The site on this Burkholderiales response regulator posed a problem of mixed chemistry: a binder had to cover nonpolar patches on helices while accommodating the acidic side chains and the lysine beside them. Variants of an 89-residue minibinder were compared one change at a time with the best design so far, the incumbent. All structures and binding effects described here, however plausible, were computed rather than measured.

Target sequence: MSVKAFVVEDNAAIREGLCEALWEMAGIETAGVAASEKAAVAWLTDEANDWDIAIVDLILEPGGSGFGVLHALRNRLPGRRMVVLTGLASADVRAKCEALGSDGVFDKAIETEALMDYCRSLAEGHAPGPAPASDPA

Starting binder sequence: SYRARKERELQRILDRAEELLFRKMKRIRRKYPIPGQHKGAKRRAVMAVFQLAAKIERLGYRYLATMDERILRELRRILRDLEEEDARA

Structure prediction before any mutation:
């Protein structure tokens, strides 16, 4: 079963590199991309669109931000993940993203492999024949 | 103005680097066309492009914030390396 990603990033080289890395490193298909907050929110809130994880940059042009995307999607369907990939991953930024409902924050410079590990774990969790439910305690 | 000229130079560097990274990604896809063949090498090459694109973006933001000429010199060096690599491809 294939995990579907949506990528919110206005830098075209980063967007293309991220989409290719998601496929090569995690086997995740990118169902769509957006370069702006408005386009991202419109796509992610459209019930016709199917997605499992959104990967969101905080700095978006013009006149929008990834914080707005996080806020708009804070009451998303169970199992849908919102993670941030940004060059601004300070402690204060991480805390703000968490308060806005993000499931994780990754620094573009030093945490790209951690992002791929997160994505692989998510993709493995969608495999047929899930792990036994006897391990919650 | 001095700042305006430097910002235009920065933008030209960023635009050209984007183009060269797109071309590099295309070469990677052509070099490893068979699924599973050279999987480790393809993965490393894809991640290197992604990480370099992110580094260039961060350096661009840092230059705009500081006007630190050491950053612009680093960006020029990165672009030169990309141009030379592309010319050999």
């Amino acid at each position: 079963m294939s995990v579907k990603a949506f990528v919110v990033e206005d830098n075209a080289a980063i967007r293309e590199g991220l989409c290719e890395a998601l496929w090569e490193m995690a086997g995740i298909e990118t169902a769509g991309v957006a370069a702006s907050e408005k386009a991202a929110v419109a796509w992610l809130t459209d019930e016709a669109n199917d997605w499992d994880i959104a990967i969101v940059d905080l700095i978006l042009e013009p006149g929008g931000s990834g914080f707005g995307v996080l806020h708009a999607l804070r009451n998303r369907l169970p199992g849908r993940r919102m993670v941030v990939l940004t060059g601004l991953a300070s402690a204060d930024v991480r805390a703000k993203c968490e308060a806005l409902g993000s499931d994780g924050v990754f620094d573009k410079a030093i945490e790209t492999e951690a992002l791929m590990d997160y994505c692989r774990s998510l993709a493995e969790g969608h495999a047929p024949g899930p792990a036994p439910a006897s391990d919650p305690a | 103005s001095y700042r305006a000229r430097k910002e235009r130079e920065l933008q030209r560097i960023l635009d050209r680097a984007e183009e060269l990274l797109f071309r590099k990604m295309k070469r990677i896809r052509r070099k490893y066309p068979i699924p599973g063949q050279h999987k480790g090498a393809k993965r490393r090459a894809v991640m290197a492009v992604f990480q370099l694109a992110a580094k260039i973006e961060r350096l661009g933001y840092r230059y705009l914030a500081t006007m630190d000429e050491r950053i612009l010199r680093e960006l020029r060096r990165i672009l030169r390396d990309l141009e030379e690599e592309d010319a050999r491809a």

In the starting model, binder helix 1 lay against target A12, A13, E16 and E20. Binder helix 2 ran from target E24 and M25, across G17 and L18, to I14, K108 and I59.

Step 1 introduced R62Q in helix 2, where the arginine had no persistent contact with the target. Carrying this change, the binder was predicted to attach about as firmly as before, and the starting design remained the incumbent. The glutamine made no lasting contact either, which probably explained the indifference.

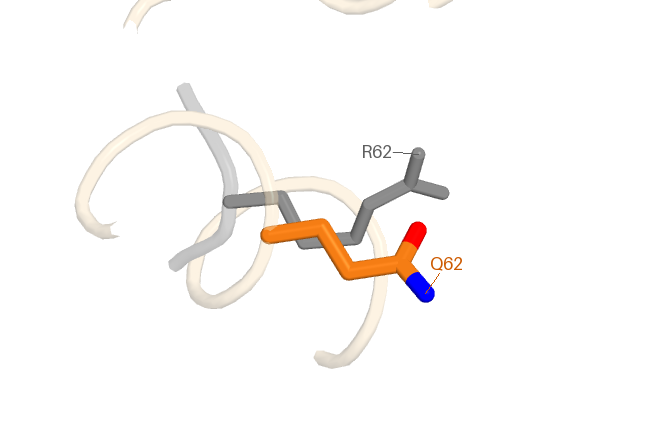
R62Q, with the old side chain in gray and the new in orange; target residues, blue in close-ups, were too distant to be drawn here. Dashes in these pictures mark polar contacts in a single prediction; only those that persist from model to model count as bonds in the text.

Step 2 made E57L in helix 2. The glutamate had packed against target I14 and formed a salt bridge with K108, while lying near the target's acidic E9, D10 and D57. Swapping in leucine left a far weaker binder in the prediction, and the change was dropped. Leucine touched target N11 and I14 but could not pair with K108, suggesting that the salt bridge was worth more than relief from the neighboring negative charges.

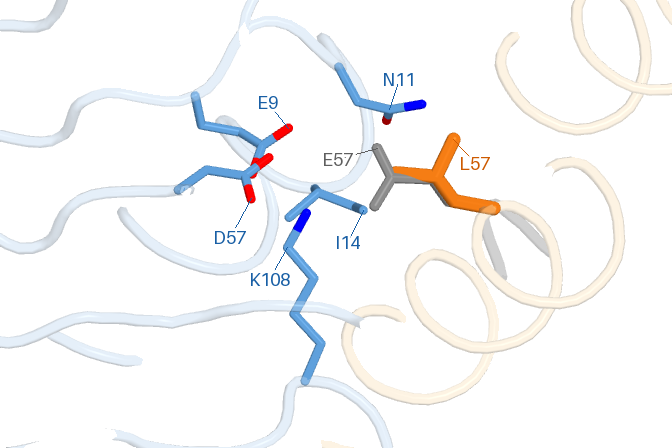
E57L, shown with target E9, N11, I14, D57 and K108.

Step 3 tested M47I, at a helix 2 methionine that rested on target M25 and T112. The variant showed a loss in computed affinity and was set aside. Isoleucine kept target M25 but traded T112 for E113, and the hydrogen bonds from binder R43 and Q51 to target E24 and T112, respectively, disappeared. The shorter, branched side chain may have altered how the helix was seated.

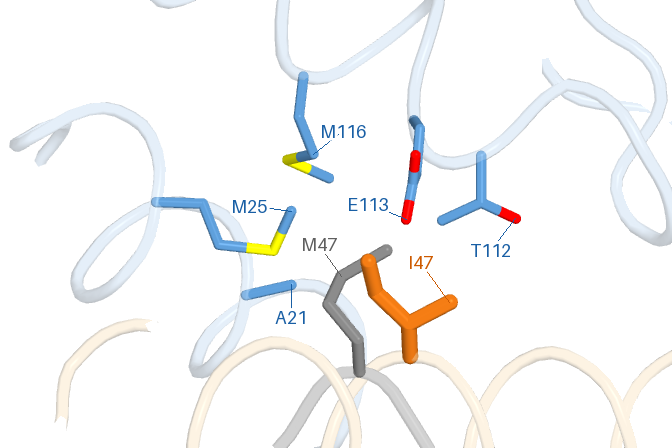
M47I, shown with target A21, M25, T112, E113 and M116.

Step 4 placed R43D in helix 2, where the arginine had donated a hydrogen bond to the backbone of target E24 and leaned on target M25. Relative to the incumbent, the change seemed to disfavor the modelled complex, and it was not kept. Aspartate still touched target M25, but it lost the hydrogen bond and brought a negative charge near E24. Either effect could have contributed.

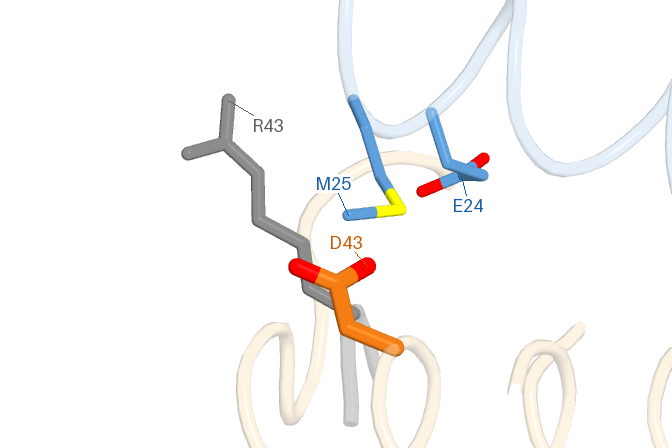
R43D, shown with target E24 and M25.

Step 5 tried R43Q, replacing the same arginine at target E24 and M25. The model suggested that this greatly enhanced recognition of the target, and the variant became the incumbent. Glutamine preserved the arginine's contacts and also packed against E24. Elsewhere, binder M47 reached target E113, and binder E18 lost its hydrogen bond to the target A12 backbone. A compact, neutral amide apparently offered the same hydrogen bond to E24 with a closer fit.

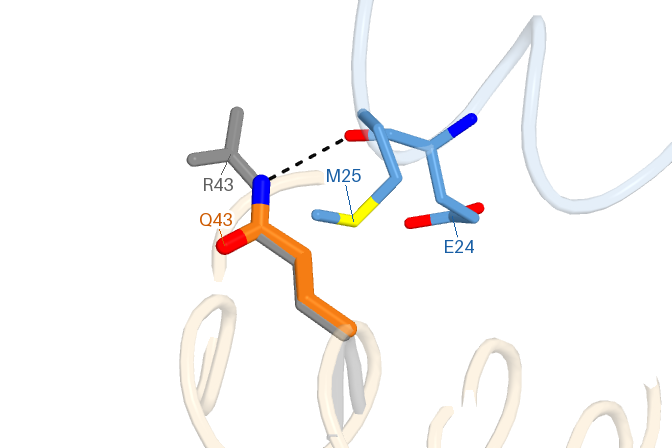
R43Q, shown with target E24 and M25.

Step 6 brought K42R to helix 2, whose lysine had lain against target E24 in a salt bridge. The predicted outcome for binding was a steep decline, so lysine stayed. Arginine retained those interactions and added a salt bridge to target E20, while binder R58 lost touch with target A109. These contacts did not readily explain so large a penalty.

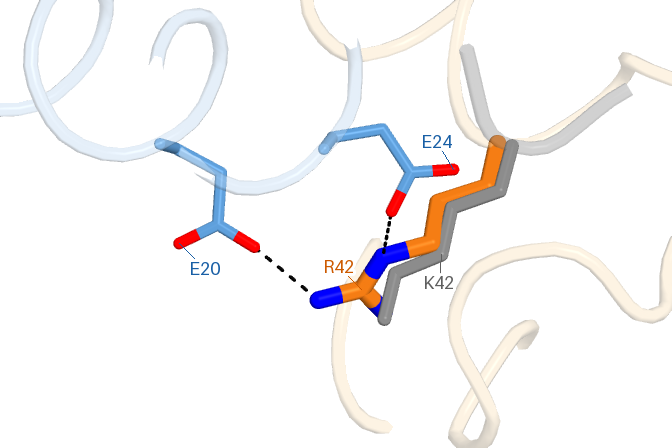
K42R, shown with target E20 and E24.

Step 7 introduced V46R, at a helix 2 valine seated against target E20 and A21. With arginine there, the binder was expected to attach less firmly, and the incumbent stood. The new residue touched target G17 and A21 and formed salt bridges with E20 and E24, but helix 1 contacts rearranged, with binder E18 and L21 leaving target A13. Fitting a long side chain into a valine's space may have shifted the binder at a cost that the ion pairs did not repay.

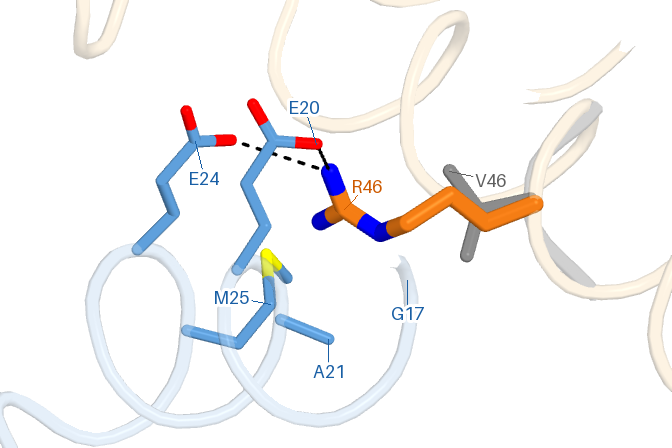
V46R, with the old binder laid onto the new pose, beside target G17, E20, A21, E24 and M25.

Step 8 made E57Q. In this incumbent, the glutamate hydrogen-bonded to target N11 as well as touching I14 and pairing with K108. The amide left the binder weaker by prediction and was rejected. Glutamine kept the I14 contact, lost the bond to N11 and met K108 through a hydrogen bond alone. Because the two side chains are similar in shape, the result pointed to the value of the charge.

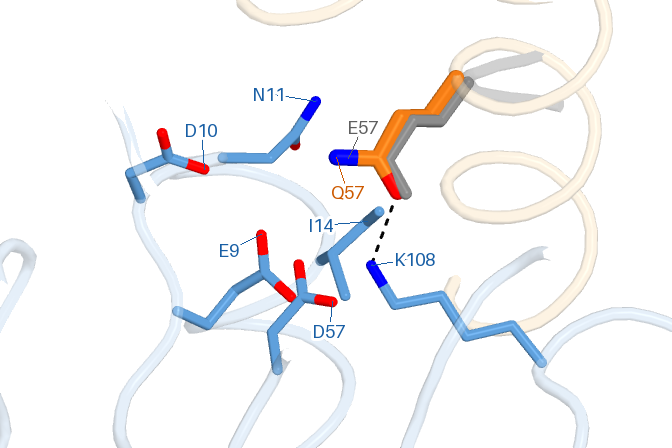
E57Q, shown with target E9, D10, N11, I14, D57 and K108.

Step 9 tested M25S in binder helix 1, where the methionine had lain against target E20. The variant registered a gain in predicted affinity and became the incumbent, with R43Q retained. Serine only grazed target E16, binder E18 and L21 left target A13, and binder R29 stopped packing against E20 while remaining paired with it. A small polar residue may have suited this acidic surface better, although the lost contacts alone did not explain the gain.

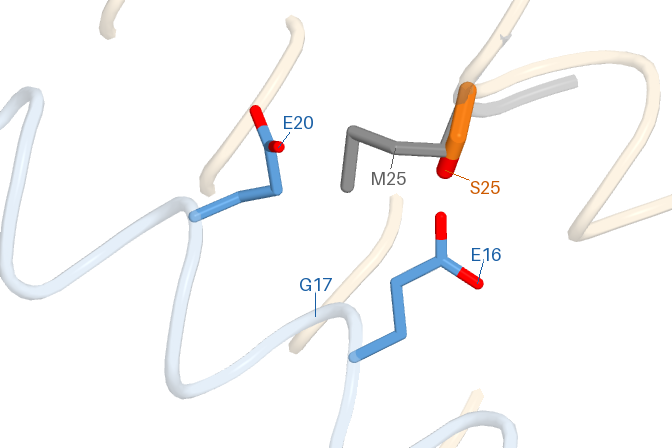
Binder M25S, shown with target E16, G17 and E20.

Step 10 tried E57Y, replacing the glutamate that engaged target N11, I14 and K108. Compared with the incumbent, tyrosine was predicted to disfavor complex formation, and it was discarded. The ring rested on N11 and I14 without the hydrogen bond or salt bridge. Added bulk apparently could not replace those polar interactions, even though binder A54 now packed against target K108.

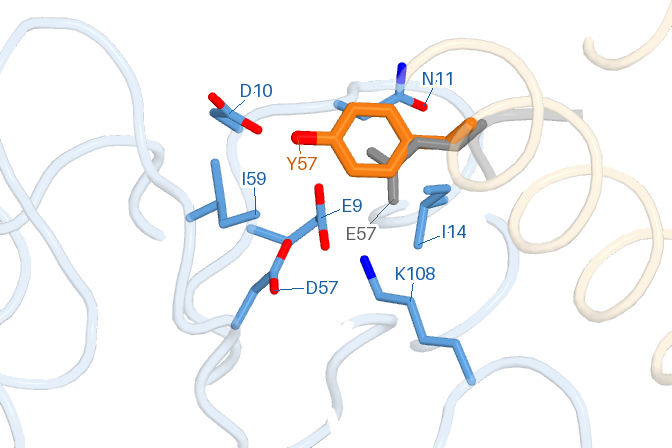
E57Y, shown with target E9, D10, N11, I14, D57, I59 and K108.

Step 11 placed R29Y in helix 1, where the arginine had formed salt bridges with target E16 and E20. The model indicated that the change hindered recognition, so arginine was retained. Tyrosine found no stable partner on the target, and binder Q43 ceased to pack against target E24. Lost charge pairing was a plausible cause, at least in this incumbent.

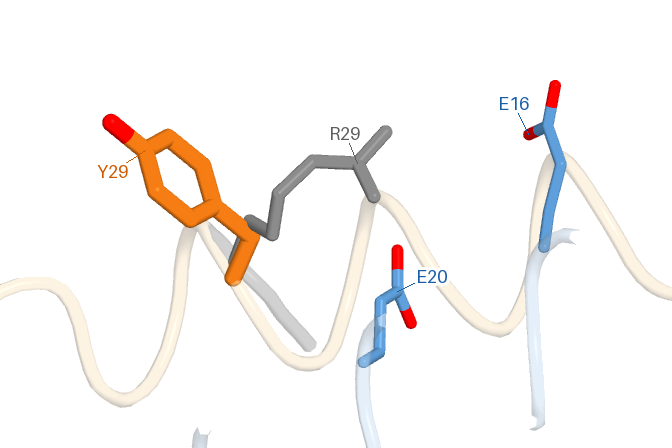
R29Y, shown with target E16 and E20.

Step 12 introduced Q43I, at the glutamine that bonded to the target E24 backbone and lay against target E24 and M25. The computed result was a large decline in binding, and the incumbent was unchanged. Isoleucine touched both residues, but its side chain could not donate a hydrogen bond, and binder M47 lost target T112 and E113. The glutamine's bond may therefore have helped to position the adjoining helical turn.

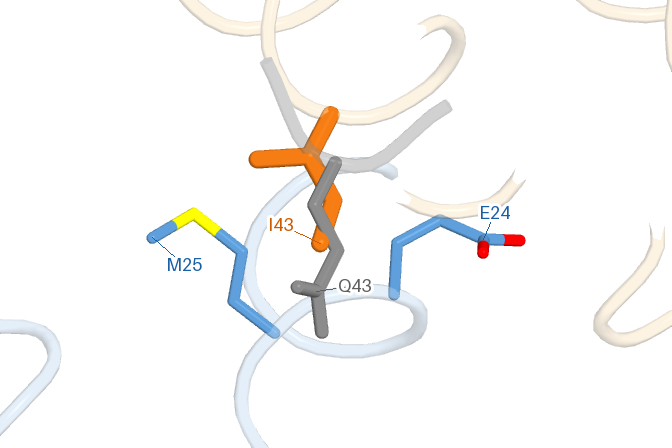
Q43I, shown with target E24 and M25.

Step 13 applied E57L to the binder now carrying R43Q and M25S, in which the glutamate contacted target N11, I14 and K108. With leucine, this binder was predicted to hold the target less firmly, and the change was dropped. Leucine again packed against only N11 and I14. The penalty was smaller than in step 2, but again consistent with a need for the salt bridge.

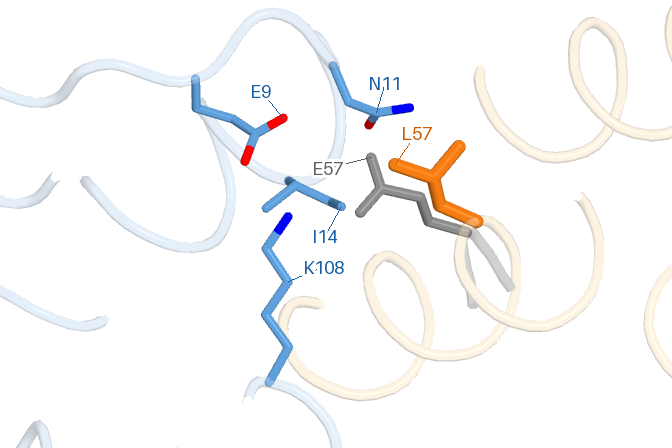
E57L, shown with target E9, N11, I14 and K108.

Step 14 made A54I in helix 2, where the alanine only brushed target I14 and K108. Swapping in isoleucine gave a stronger binder in the model, and the change was carried forward with R43Q and M25S. Isoleucine packed against both target residues, although binder F50 lost contact with target L85. The larger side chain probably filled space beside I14 and the aliphatic stem of K108.

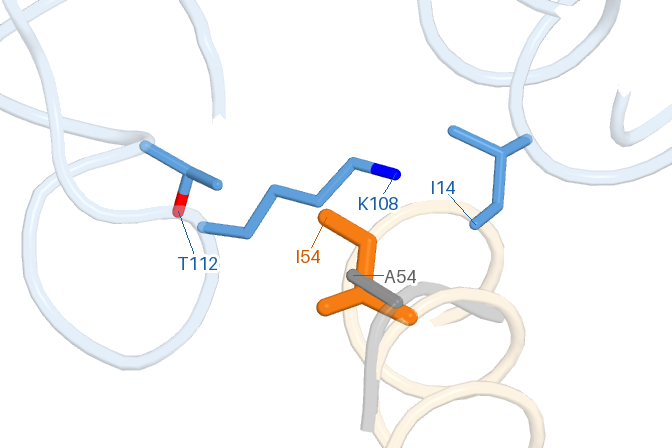
A54I, shown with target I14, K108 and T112.

Step 15 tested Q43V, removing the glutamine that still packed against target E24 and M25 and bonded to the E24 backbone. The variant showed a large loss in predicted affinity and was not adopted. Valine reached only target M25, and binder M47 lost target E113. It was presumably both too short and too nonpolar to take over the glutamine's role.

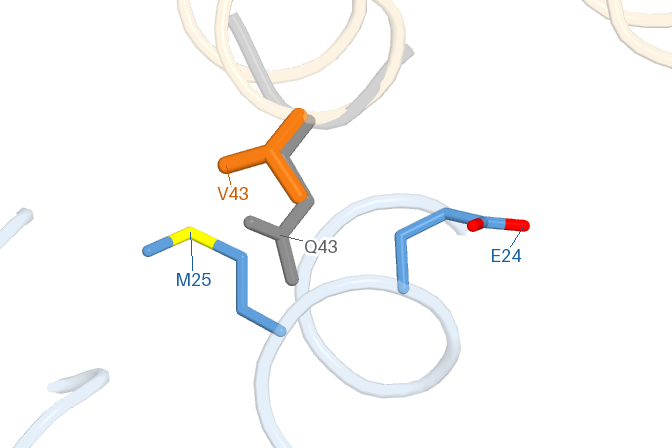
Q43V, shown with target E24 and M25.

Step 16 tried F50Y, at the helix 2 phenylalanine lying on target G17, L18 and T112. Against the incumbent, the change appeared to disfavor the modelled complex strongly, so phenylalanine stayed. Tyrosine touched the same residues, but binder M47 lost target E113 and M116. The ring's own contacts offered no explanation; its hydroxyl may have been costly to bury or may have crowded this largely nonpolar patch.

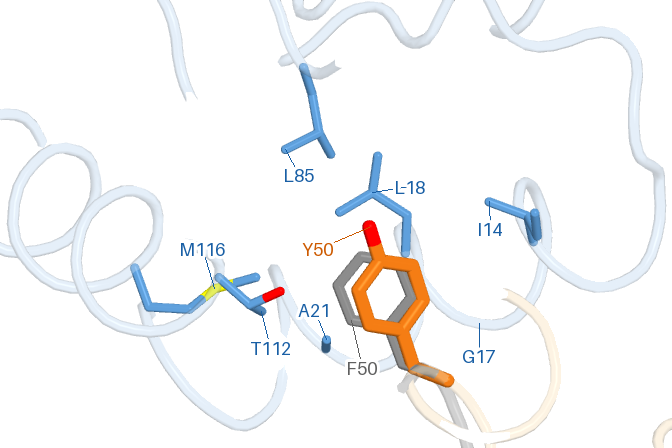
F50Y, shown with target I14, G17, L18, A21, L85, T112 and M116.

Step 17 introduced Q43Y, at the same glutamine beside target E24 and M25. The calculation suggested poorer recognition of the target, and the incumbent remained. Tyrosine covered both residues without the backbone hydrogen bond, while binder V46 lost target E24 and binder M47 lost target M25. The penalty was milder than with isoleucine or valine, but packing again seemed unable to replace the bond.

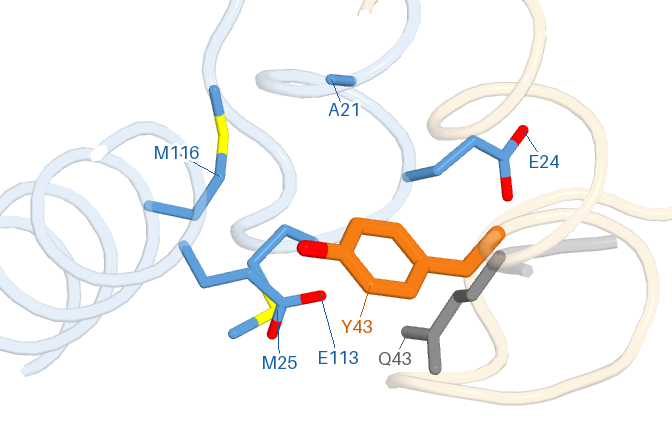
Q43Y, shown with target A21, E24, M25, E113 and M116.

Step 18 applied R29Y to the incumbent that now included A54I, with the arginine still bridging target E16 and E20. The predicted outcome for binding was essentially no change, and the incumbent was kept. As in step 11, tyrosine made no lasting contact, and binder Q43 lost its packing against target E24. The contacts did not explain the differing outcomes, leaving the value of these salt bridges uncertain.

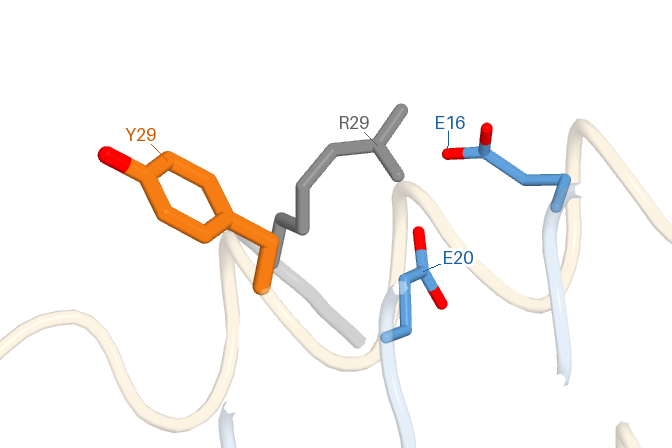
R29Y, shown with target E16 and E20.

The best design overall combined M25S, R43Q and A54I. It was predicted to bind far better than the start, and its interface was modelled with confidence.

Final binder sequence: SYRARKERELQRILDRAEELLFRKSKRIRRKYPIPGQHKGAKQRAVMAVFQLAIKIERLGYRYLATMDERILRELRRILRDLEEEDARA

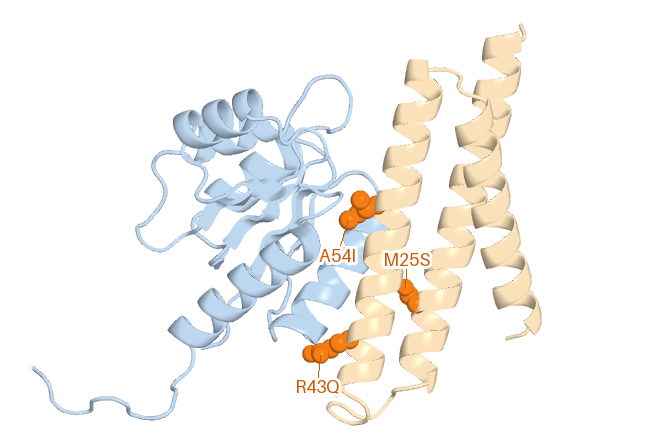
The whole final complex, with the target in pale blue, the binder in pale orange and the side chains that differ from the start as orange spheres.

Taken together, the predictions favored an interface carried mainly by binder helix 2. They preferred glutamine at position 43, a neutral donor to the target E24 backbone, over charged, branched or aromatic alternatives. At position 57 they preferred glutamate, paired with target K108 despite the acids nearby, over every neutral replacement tried. Between these polar anchors they favored nonpolar residues of suitable shape: compact valine at 46, flexible methionine at 47, phenylalanine at 50 over target G17 and L18, and isoleucine at 54 against target I14 and K108. Lysine at binder position 42 suited target E24 better than arginine did.

On helix 1, the predictions favored serine over methionine at position 25, while arginine at 29 was at least as good as tyrosine. Binder F22, Q51 and A53 also contacted the target but were not varied. The changes to avoid were those that removed the hydrogen bond at 43 or the charge at 57, added a hydroxyl at 50, or put isoleucine at 47. Arginine at 42 or 46 was also disfavored, lowering predicted affinity even as it added salt bridges.